# Shaping a minibinder to a YolD-like protein

The target, a YolD-like family protein from the Bacillus cereus group: MIQEQNKIKKPLLDQQQLEEIGRILNQSLCREEIHISYYRQGYIHHEMVTVIKIDQYTREVITTDAFRNRSIFTIGEIVDCCLEK

The starting binder, 92 residues long: SELVEEIIRELREILNRFRKAFGSEDRKLRSVIREMIRELESEGKSISELRKILKKFLRAMPEVAKNSESPEEVRELYRELARVYFELARSQ

Structure prediction before any mutation:
Amino acid sequence: MIQEQNKIKKPLLDQQQLEEIGRILNQSLCREEIHISYYRQGYIHHEMVTVIKIDQYTREVITTDAFRNRSIFTIGEIVDCCLEK
Amino acid sequence: SELVEEIIRELREILNRFRKAFGSEDRKLRSVIREMIRELESEGKSISELRKILKKFLRAMPEVAKNSESPEEVRELYRELARVYFELARSQ
């Protein structure tokens, strides 16, 4: 639970969590929307996005949302993702 | 169930907050929020039914934003609804 007045430390992910995130990002590429949680500026943020590109060299994930806004996340910022069922 | 009731309560709080803050200035947003509140009033919803309702709300938001005087507020509502949808999906 994030307190509105306090920043949190970046969550540490184990190898299994990192592999699962990578699997979901690749599985959803140019397909269904996913929910992502990412750490930025001391908080966990949430978005529903479609992944349109994964750049392994730059370690960036390029996404679009239902409003056609484009967002770029570094792979290191992503702390969780979930496919819609 | 207790989870469904808790989620519905949270959703109603979100919807009422947006209605109070922006509903008087944005007829489309007000109308959509009233419809969403109405859909949440029935009793005995299953988790599956609530997920379908939330997905329906989320799918409606881009069109609402196109007709809204406050499209950024519609996007904020979308983010709040999406957060709740994710919370519900993770609880399974």

The site spans target strands carrying His35, His46, Glu47, Met48, Asp65, Asp80 and Cys82, and loops carrying Ala66, Phe67, Glu84 and Lys85. The binder meets it with helices 3 and 4. All structures and effects here come from computation, not from experiment.

Each design applies swaps to the current lead, initially the starting binder, and is compared with it. Swapped residues always belong to the binder.

## Along helix 4

Q: Tyr85 and Phe86 sit on helix 4, the first against the target's Glu84, the second against its His35 and Cys82. Glu13, on helix 1, has no lasting contact. What does Glu13→Arg + Tyr85→Lys + Phe86→Tyr do?

A: Computed binding goes up, and this becomes the current lead. The binder's Lys85 forms a salt bridge with the target's Glu84 and a hydrogen bond to the backbone of the target's Lys85. Tyr86 keeps the old ring contacts, adds the target's His46 and hydrogen-bonds to its Asp80. Both swaps plausibly help by giving an acid a polar partner.

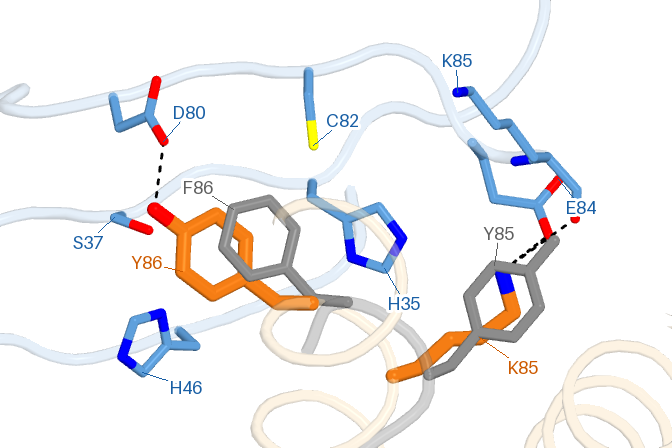
Phe86→Tyr and Tyr85→Lys near the target's His35, Asp80 and Glu84, with old side chains gray, new ones orange and target residues blue. The close-ups each come from a single predicted structure, whose polar contacts are dashed; some don't hold up in repeat predictions, and the text doesn't count them.

Q: On helix 4, Tyr78 rests on the target's Ala66 and Phe67, while Ala89 grazes its His35 and Cys82. Asn16, on helix 1, is out of contact. How does Asn16→Arg + Tyr78→His + Ala89→Phe fare?

A: It raises computed binding and takes over as the current lead. His78 keeps a ring against the target's Phe67, and Phe89 lies on its Cys82. The larger side chain at 89 may bury more surface, though no swap can be credited alone.

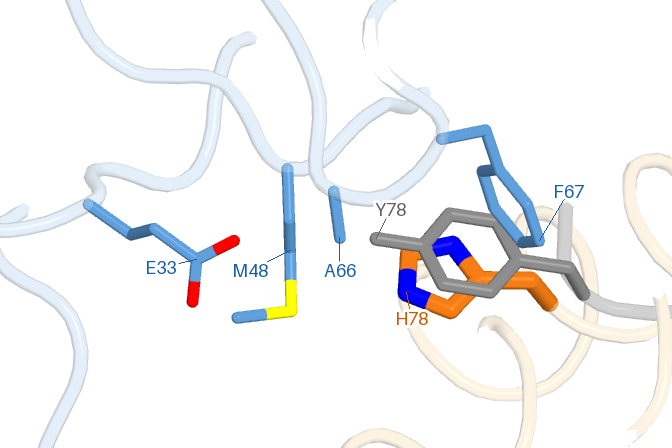
Tyr78→His beside the target's Met48, Ala66 and Phe67.

## The loops around target Glu84 and Phe67

Q: Arg51 (helix 3) brushes the target's Lys85, Val74 (helix 4) brushes its Phe67, and the binder's Lys85 pairs with its Glu84. What follows from Arg51→Val + Val74→Ala + Lys85→Ser?

A: Computed binding goes down, so the current lead stays. Ala74 settles on the target's Phe67, but Ser85 offers its Glu84 only a hydrogen bond. Losing the charge pair is a likely cost.

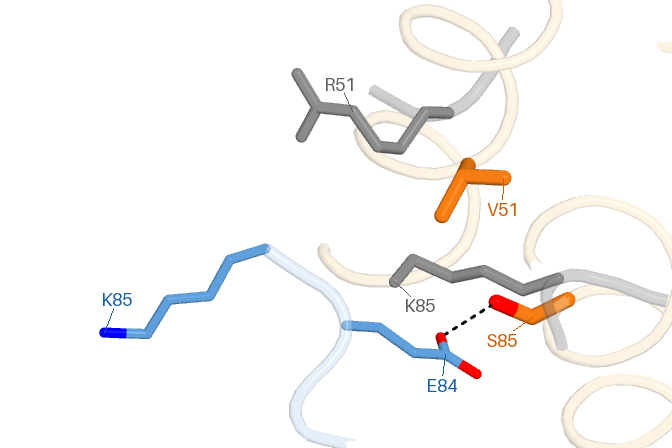
Lys85→Ser and Arg51→Val by the target's Glu84 and Lys85.

Q: Pro71, on helix 4, makes no regular contact, and Val74 just reaches the target's Phe67. What about Pro71→Arg + Val74→Ala?

A: Up goes computed binding, making this the current lead. Arg71 lies against the target's Phe67 and hydrogen-bonds to its backbone, while Ala74 hardly touches it. The binder's Arg75 also gains salt bridges to the target's Glu47 and Asp65. Arginine's reach and hydrogen-bonding tip probably suit this loop.

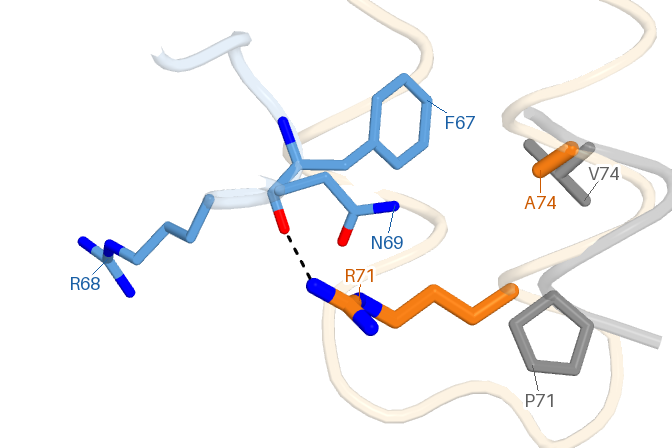
Pro71→Arg and Val74→Ala near the target's Phe67, Arg68 and Asn69.

## The edge at target Asp80

Q: Arg90, on helix 4, forms a salt bridge with the target's Asp80. Loop residues Gly44 and Lys45 have no lasting contacts. Does Gly44→Ala + Lys45→Arg + Arg90→Lys matter?

A: Computed binding holds about level, and the current lead is kept. Lys90 preserves the salt bridge, so either positive side chain apparently can serve.

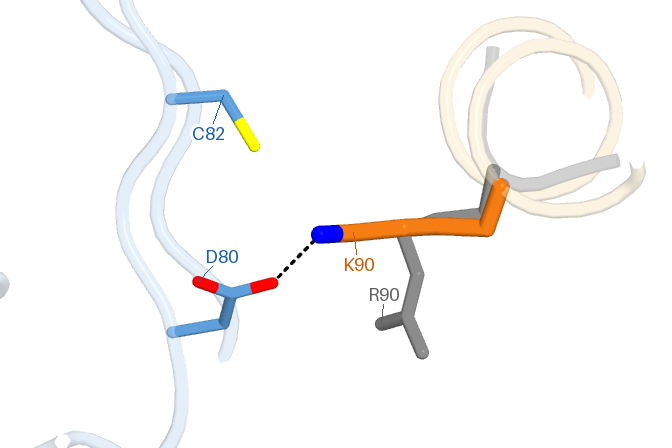
Arg90→Lys beside the target's Asp80 and Cys82.

Q: Ala60, on helix 3, has no steady partner in the target. With Arg90 still paired to the target's Asp80, what does Ala60→Ile + Arg90→Lys bring?

A: A drop in computed binding, so neither swap is kept. This time Lys90 loses the salt bridge. Bulky Ile60 might shift the helices, or lysine may hold the acid less reliably.

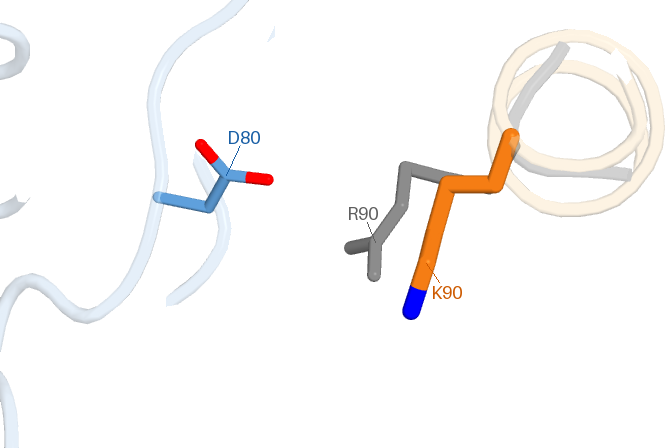
Arg90→Lys with the target's Asp80.

## The patch around target Met48 and Phe67

Q: His78 now nestles against the target's Met48 and Phe67. Neither Arg12 (helix 1) nor Glu87 (helix 4) keeps a contact. How does Arg12→Leu + His78→Asn + Glu87→Leu compare?

A: Computed binding falls sharply, and the design is dropped. No reliable bound arrangement emerges. Removing the ring from this nonpolar patch is one suspect, but the new leucines could also disturb the binder.

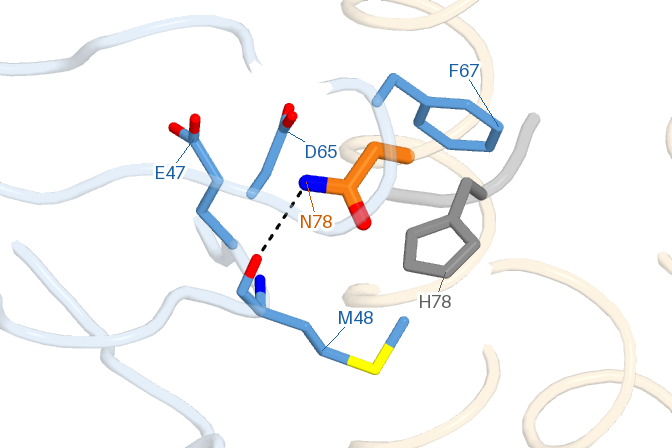
His78→Asn with the target's Glu47, Met48 and Phe67.

Q: Arg71 holds the target's Phe67 by side chain and backbone, and Ala82 (helix 4) sits on its Met48. What happens with Arg71→Ile + Ala82→Val?

A: There is a steep loss of computed binding, and the current lead stands. Ile71 still touches the target's Phe67 but cannot make the hydrogen bond. Val82 spreads onto the target's His46 and Glu47, and the binder's Arg75 loses its salt bridges. Valine may be wedging the surfaces apart.

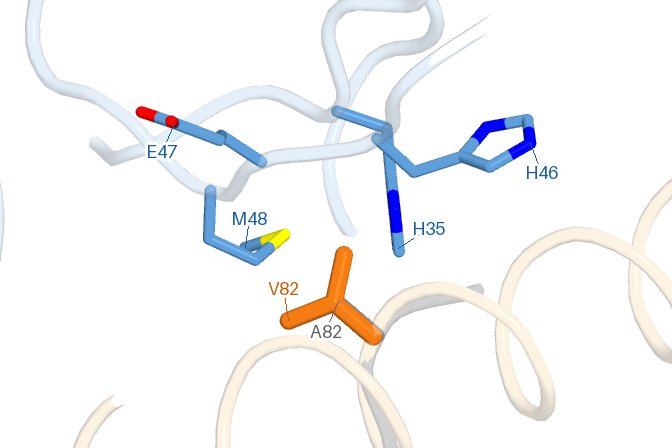
Ala82→Val by the target's His46, Glu47 and Met48.

Q: Glu72 (helix 4) skims the target's Asn69. Arg75 bridges its Glu47 and Asp65, and the binder's Lys85 pairs with its Glu84. Where does Glu72→Ala + Arg75→Ala + Lys85→Gln lead?

A: To lower computed binding, so it is set aside. Ala75 retains only the target's Phe67. Gln85 hydrogen-bonds to the target's His35 and touches its Glu84, which seems a poor trade for the lost charge pairs.

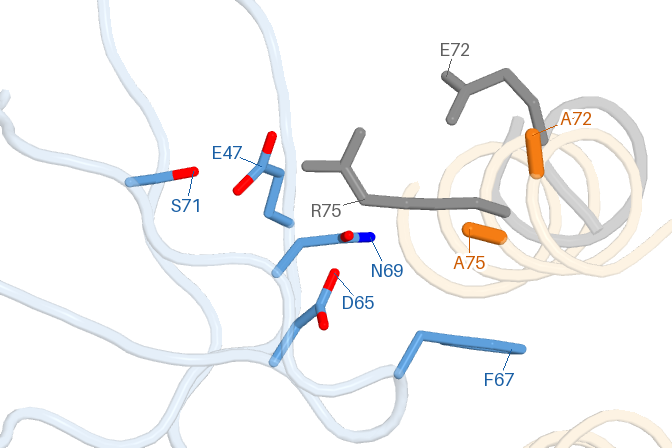
Arg75→Ala and Glu72→Ala near the target's Glu47, Asp65 and Asn69.

Q: Arg79, on helix 4, leans on the target's Glu47, and Arg71 hydrogen-bonds to the backbone of its Phe67. What is the effect of Arg71→Leu + Arg79→Gln?

A: Computed binding declines, leaving the current lead in place. Gln79 gains a hydrogen bond to the target's Glu47. Leu71, like isoleucine, touches its Phe67 without the backbone bond, which is the likelier cost.

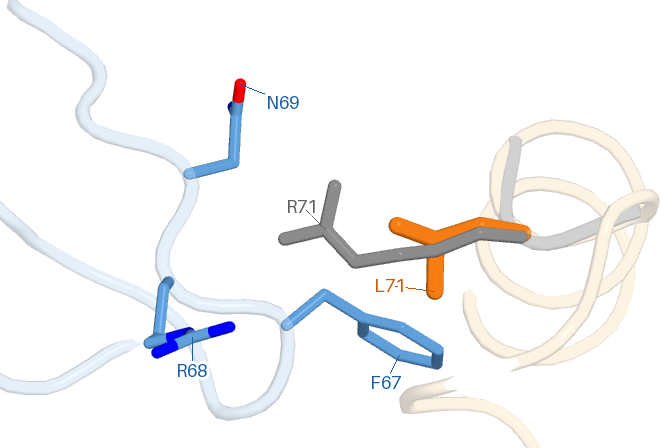
Arg71→Leu beside the target's Phe67, Arg68 and Asn69.

Q: Leu3, on helix 1, is away from the target, while Arg79 touches the target's Glu47. What does Leu3→Val + Arg79→Asn change?

A: Very little in computed binding, and the current lead remains. Asn79 only skims the target's His46 and Glu47, suggesting that the arginine here contributes little.

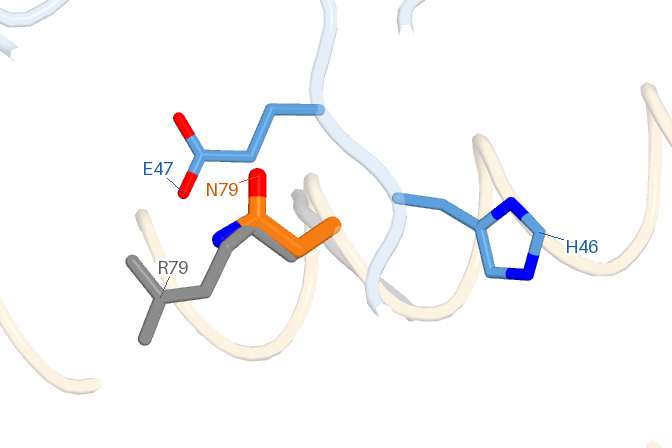
Arg79→Asn near the target's His46 and Glu47.

Q: Pro62 (helix 3) rests on the target's Ala66 and Phe67, and His78 on its Met48 and Phe67. How about Pro62→Thr + His78→Glu?

A: Computed binding plunges, no trustworthy complex is predicted, and the swaps are discarded. Glutamate would bring a negative charge to nonpolar side chains with the target's Asp65 nearby, though losing the proline may also matter.

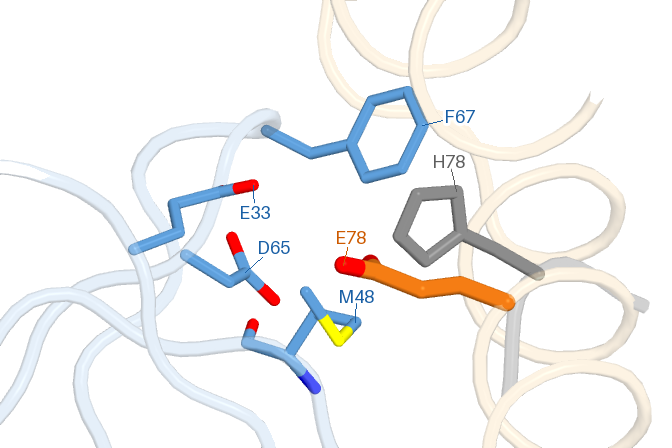
His78→Glu with the target's Met48, Asp65 and Phe67.

## Across the acidic patches

Q: Lys55 (helix 3) lightly touches the target's Glu84 and Lys85, and Arg79 lies on its Glu47. What comes of Lys55→Arg + Arg79→Asn?

A: Computed binding is essentially unchanged, as is the current lead. Arg55 touches the target's Lys85 and hydrogen-bonds to its backbone, while Asn79 again makes only faint contact. Either both swaps matter little or they cancel.

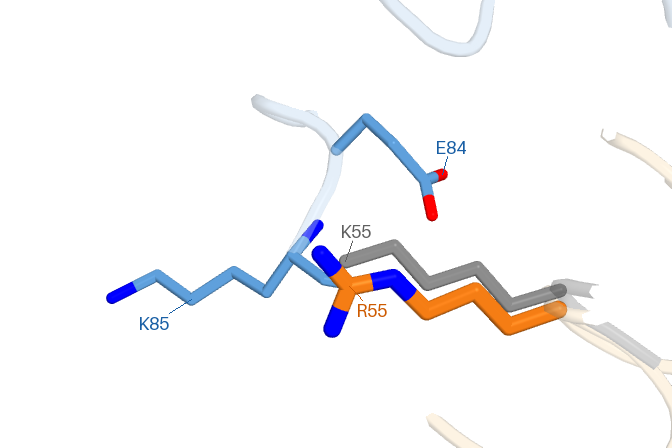
Lys55→Arg by the target's Glu84 and Lys85.

Q: Arg75 pairs with the target's Glu47 and Asp65, and the binder's Lys85 with its Glu84. What does Arg75→Phe + Lys85→Val do?

A: It cuts computed binding heavily and is not kept. Phe75 meets the target's Phe67, and Val85 scarcely reaches its Glu84. Nonpolar contact apparently cannot replace these salt bridges.

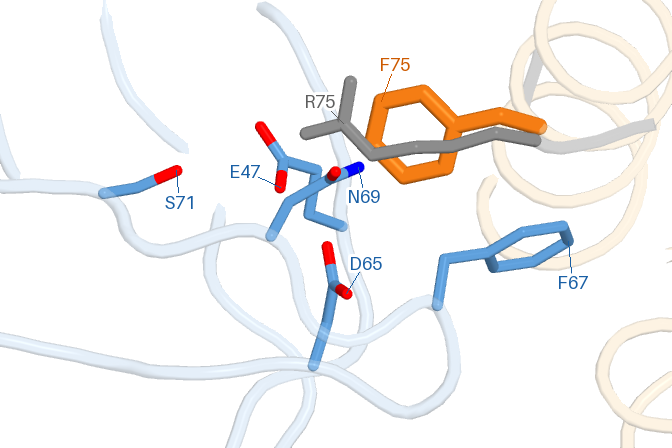
Arg75→Phe among the target's Glu47, Asp65 and Phe67.

Q: Arg75 bridges the target's Glu47 and Asp65, Ala82 sits on its Met48, and Tyr86 covers its His35, His46, Asp80 and Cys82. What results from Arg75→Leu + Ala82→Pro + Tyr86→Ser?

A: Computed binding goes far down, with no dependable placement on the target, so the current lead stays. A charge and a ring vanish together, and proline probably distorts helix 4. Their shares cannot be separated.

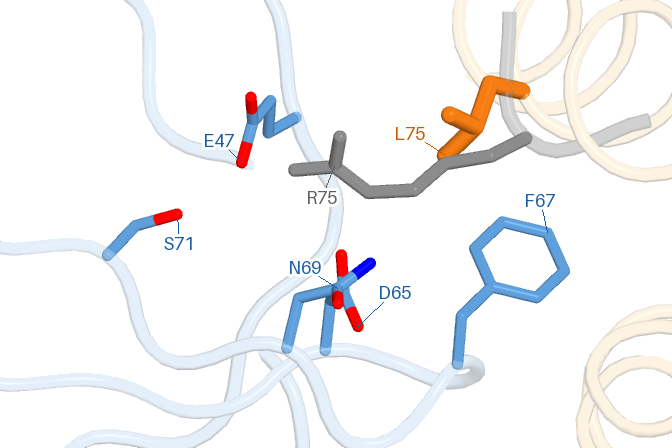
Arg75→Leu with the target's Glu47, Asp65 and Phe67.

Q: Loop residue Ser42 has no lasting contact. His78 touches the target's Met48 and Phe67, and Ala82 its Met48. How does Ser42→Arg + His78→Asn + Ala82→Val turn out?

A: Computed binding drops steeply, and these swaps are left behind. Asn78 loses the target's Met48, Val82 again presses on its His46 and Glu47, and the binder's Arg75 lets go of that Glu47. The recurrence suggests crowding at position 82.

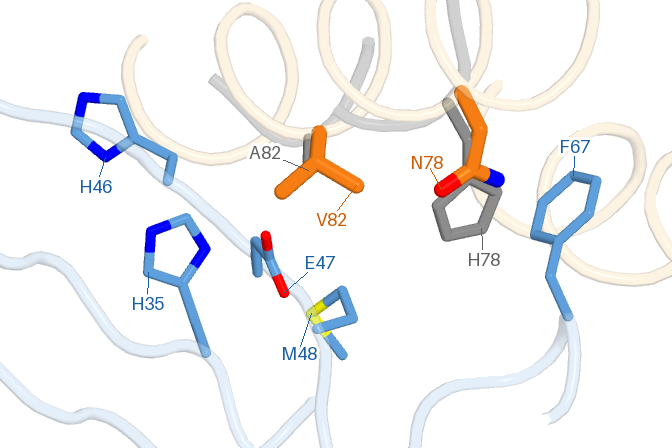
Ala82→Val and His78→Asn near the target's Glu47, Met48 and Phe67.

## What this target wants

The best design is the fourth, whose computed binding is far above the start and whose interface is predicted with confidence. It carries Glu13→Arg + Asn16→Arg + Pro71→Arg + Val74→Ala + Tyr78→His + Tyr85→Lys + Phe86→Tyr + Ala89→Phe.

Its sequence: SELVEEIIRELRRILRRFRKAFGSEDRKLRSVIREMIRELESEGKSISELRKILKKFLRAMPEVAKNSESREEARELHRELARVKYELFRSQ

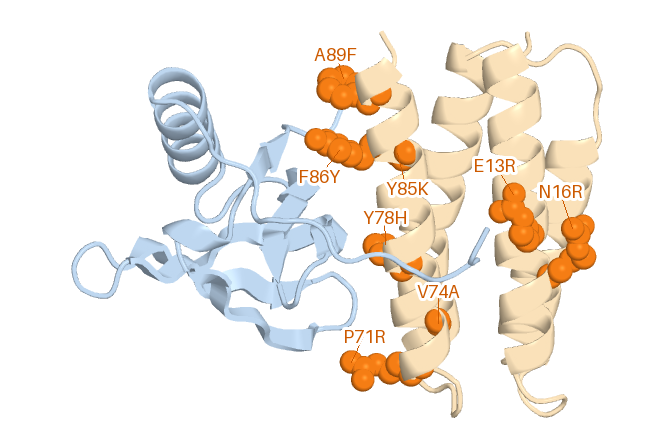
The final complex, with the target pale blue, the binder pale orange and side chains that differ from the start as orange spheres.

Every design combines swaps, so lessons about single positions are inferences. The predictions favor a helix 4 that answers the target's acids with positive charges: Arg75 for Glu47 and Asp65, Lys85 for Glu84, and arginine or perhaps lysine at 90 for Asp80. Position 71 suits arginine, which reaches the backbone of the target's Phe67.

Among these charges, the predictions favor rings: His78 on the target's Met48 and Phe67, Tyr86 by its His35 and Asp80, and Phe89 on its Cys82. Small Ala82 fits over the target's Met48, and Pro62 on helix 3 covers its Ala66 and Phe67. Positions 55 and 79 look more tolerant.

The predictions argue against removing the charge at 75 or 85, aliphatic replacements for Arg71, asparagine or glutamate at 78, and valine or proline at 82.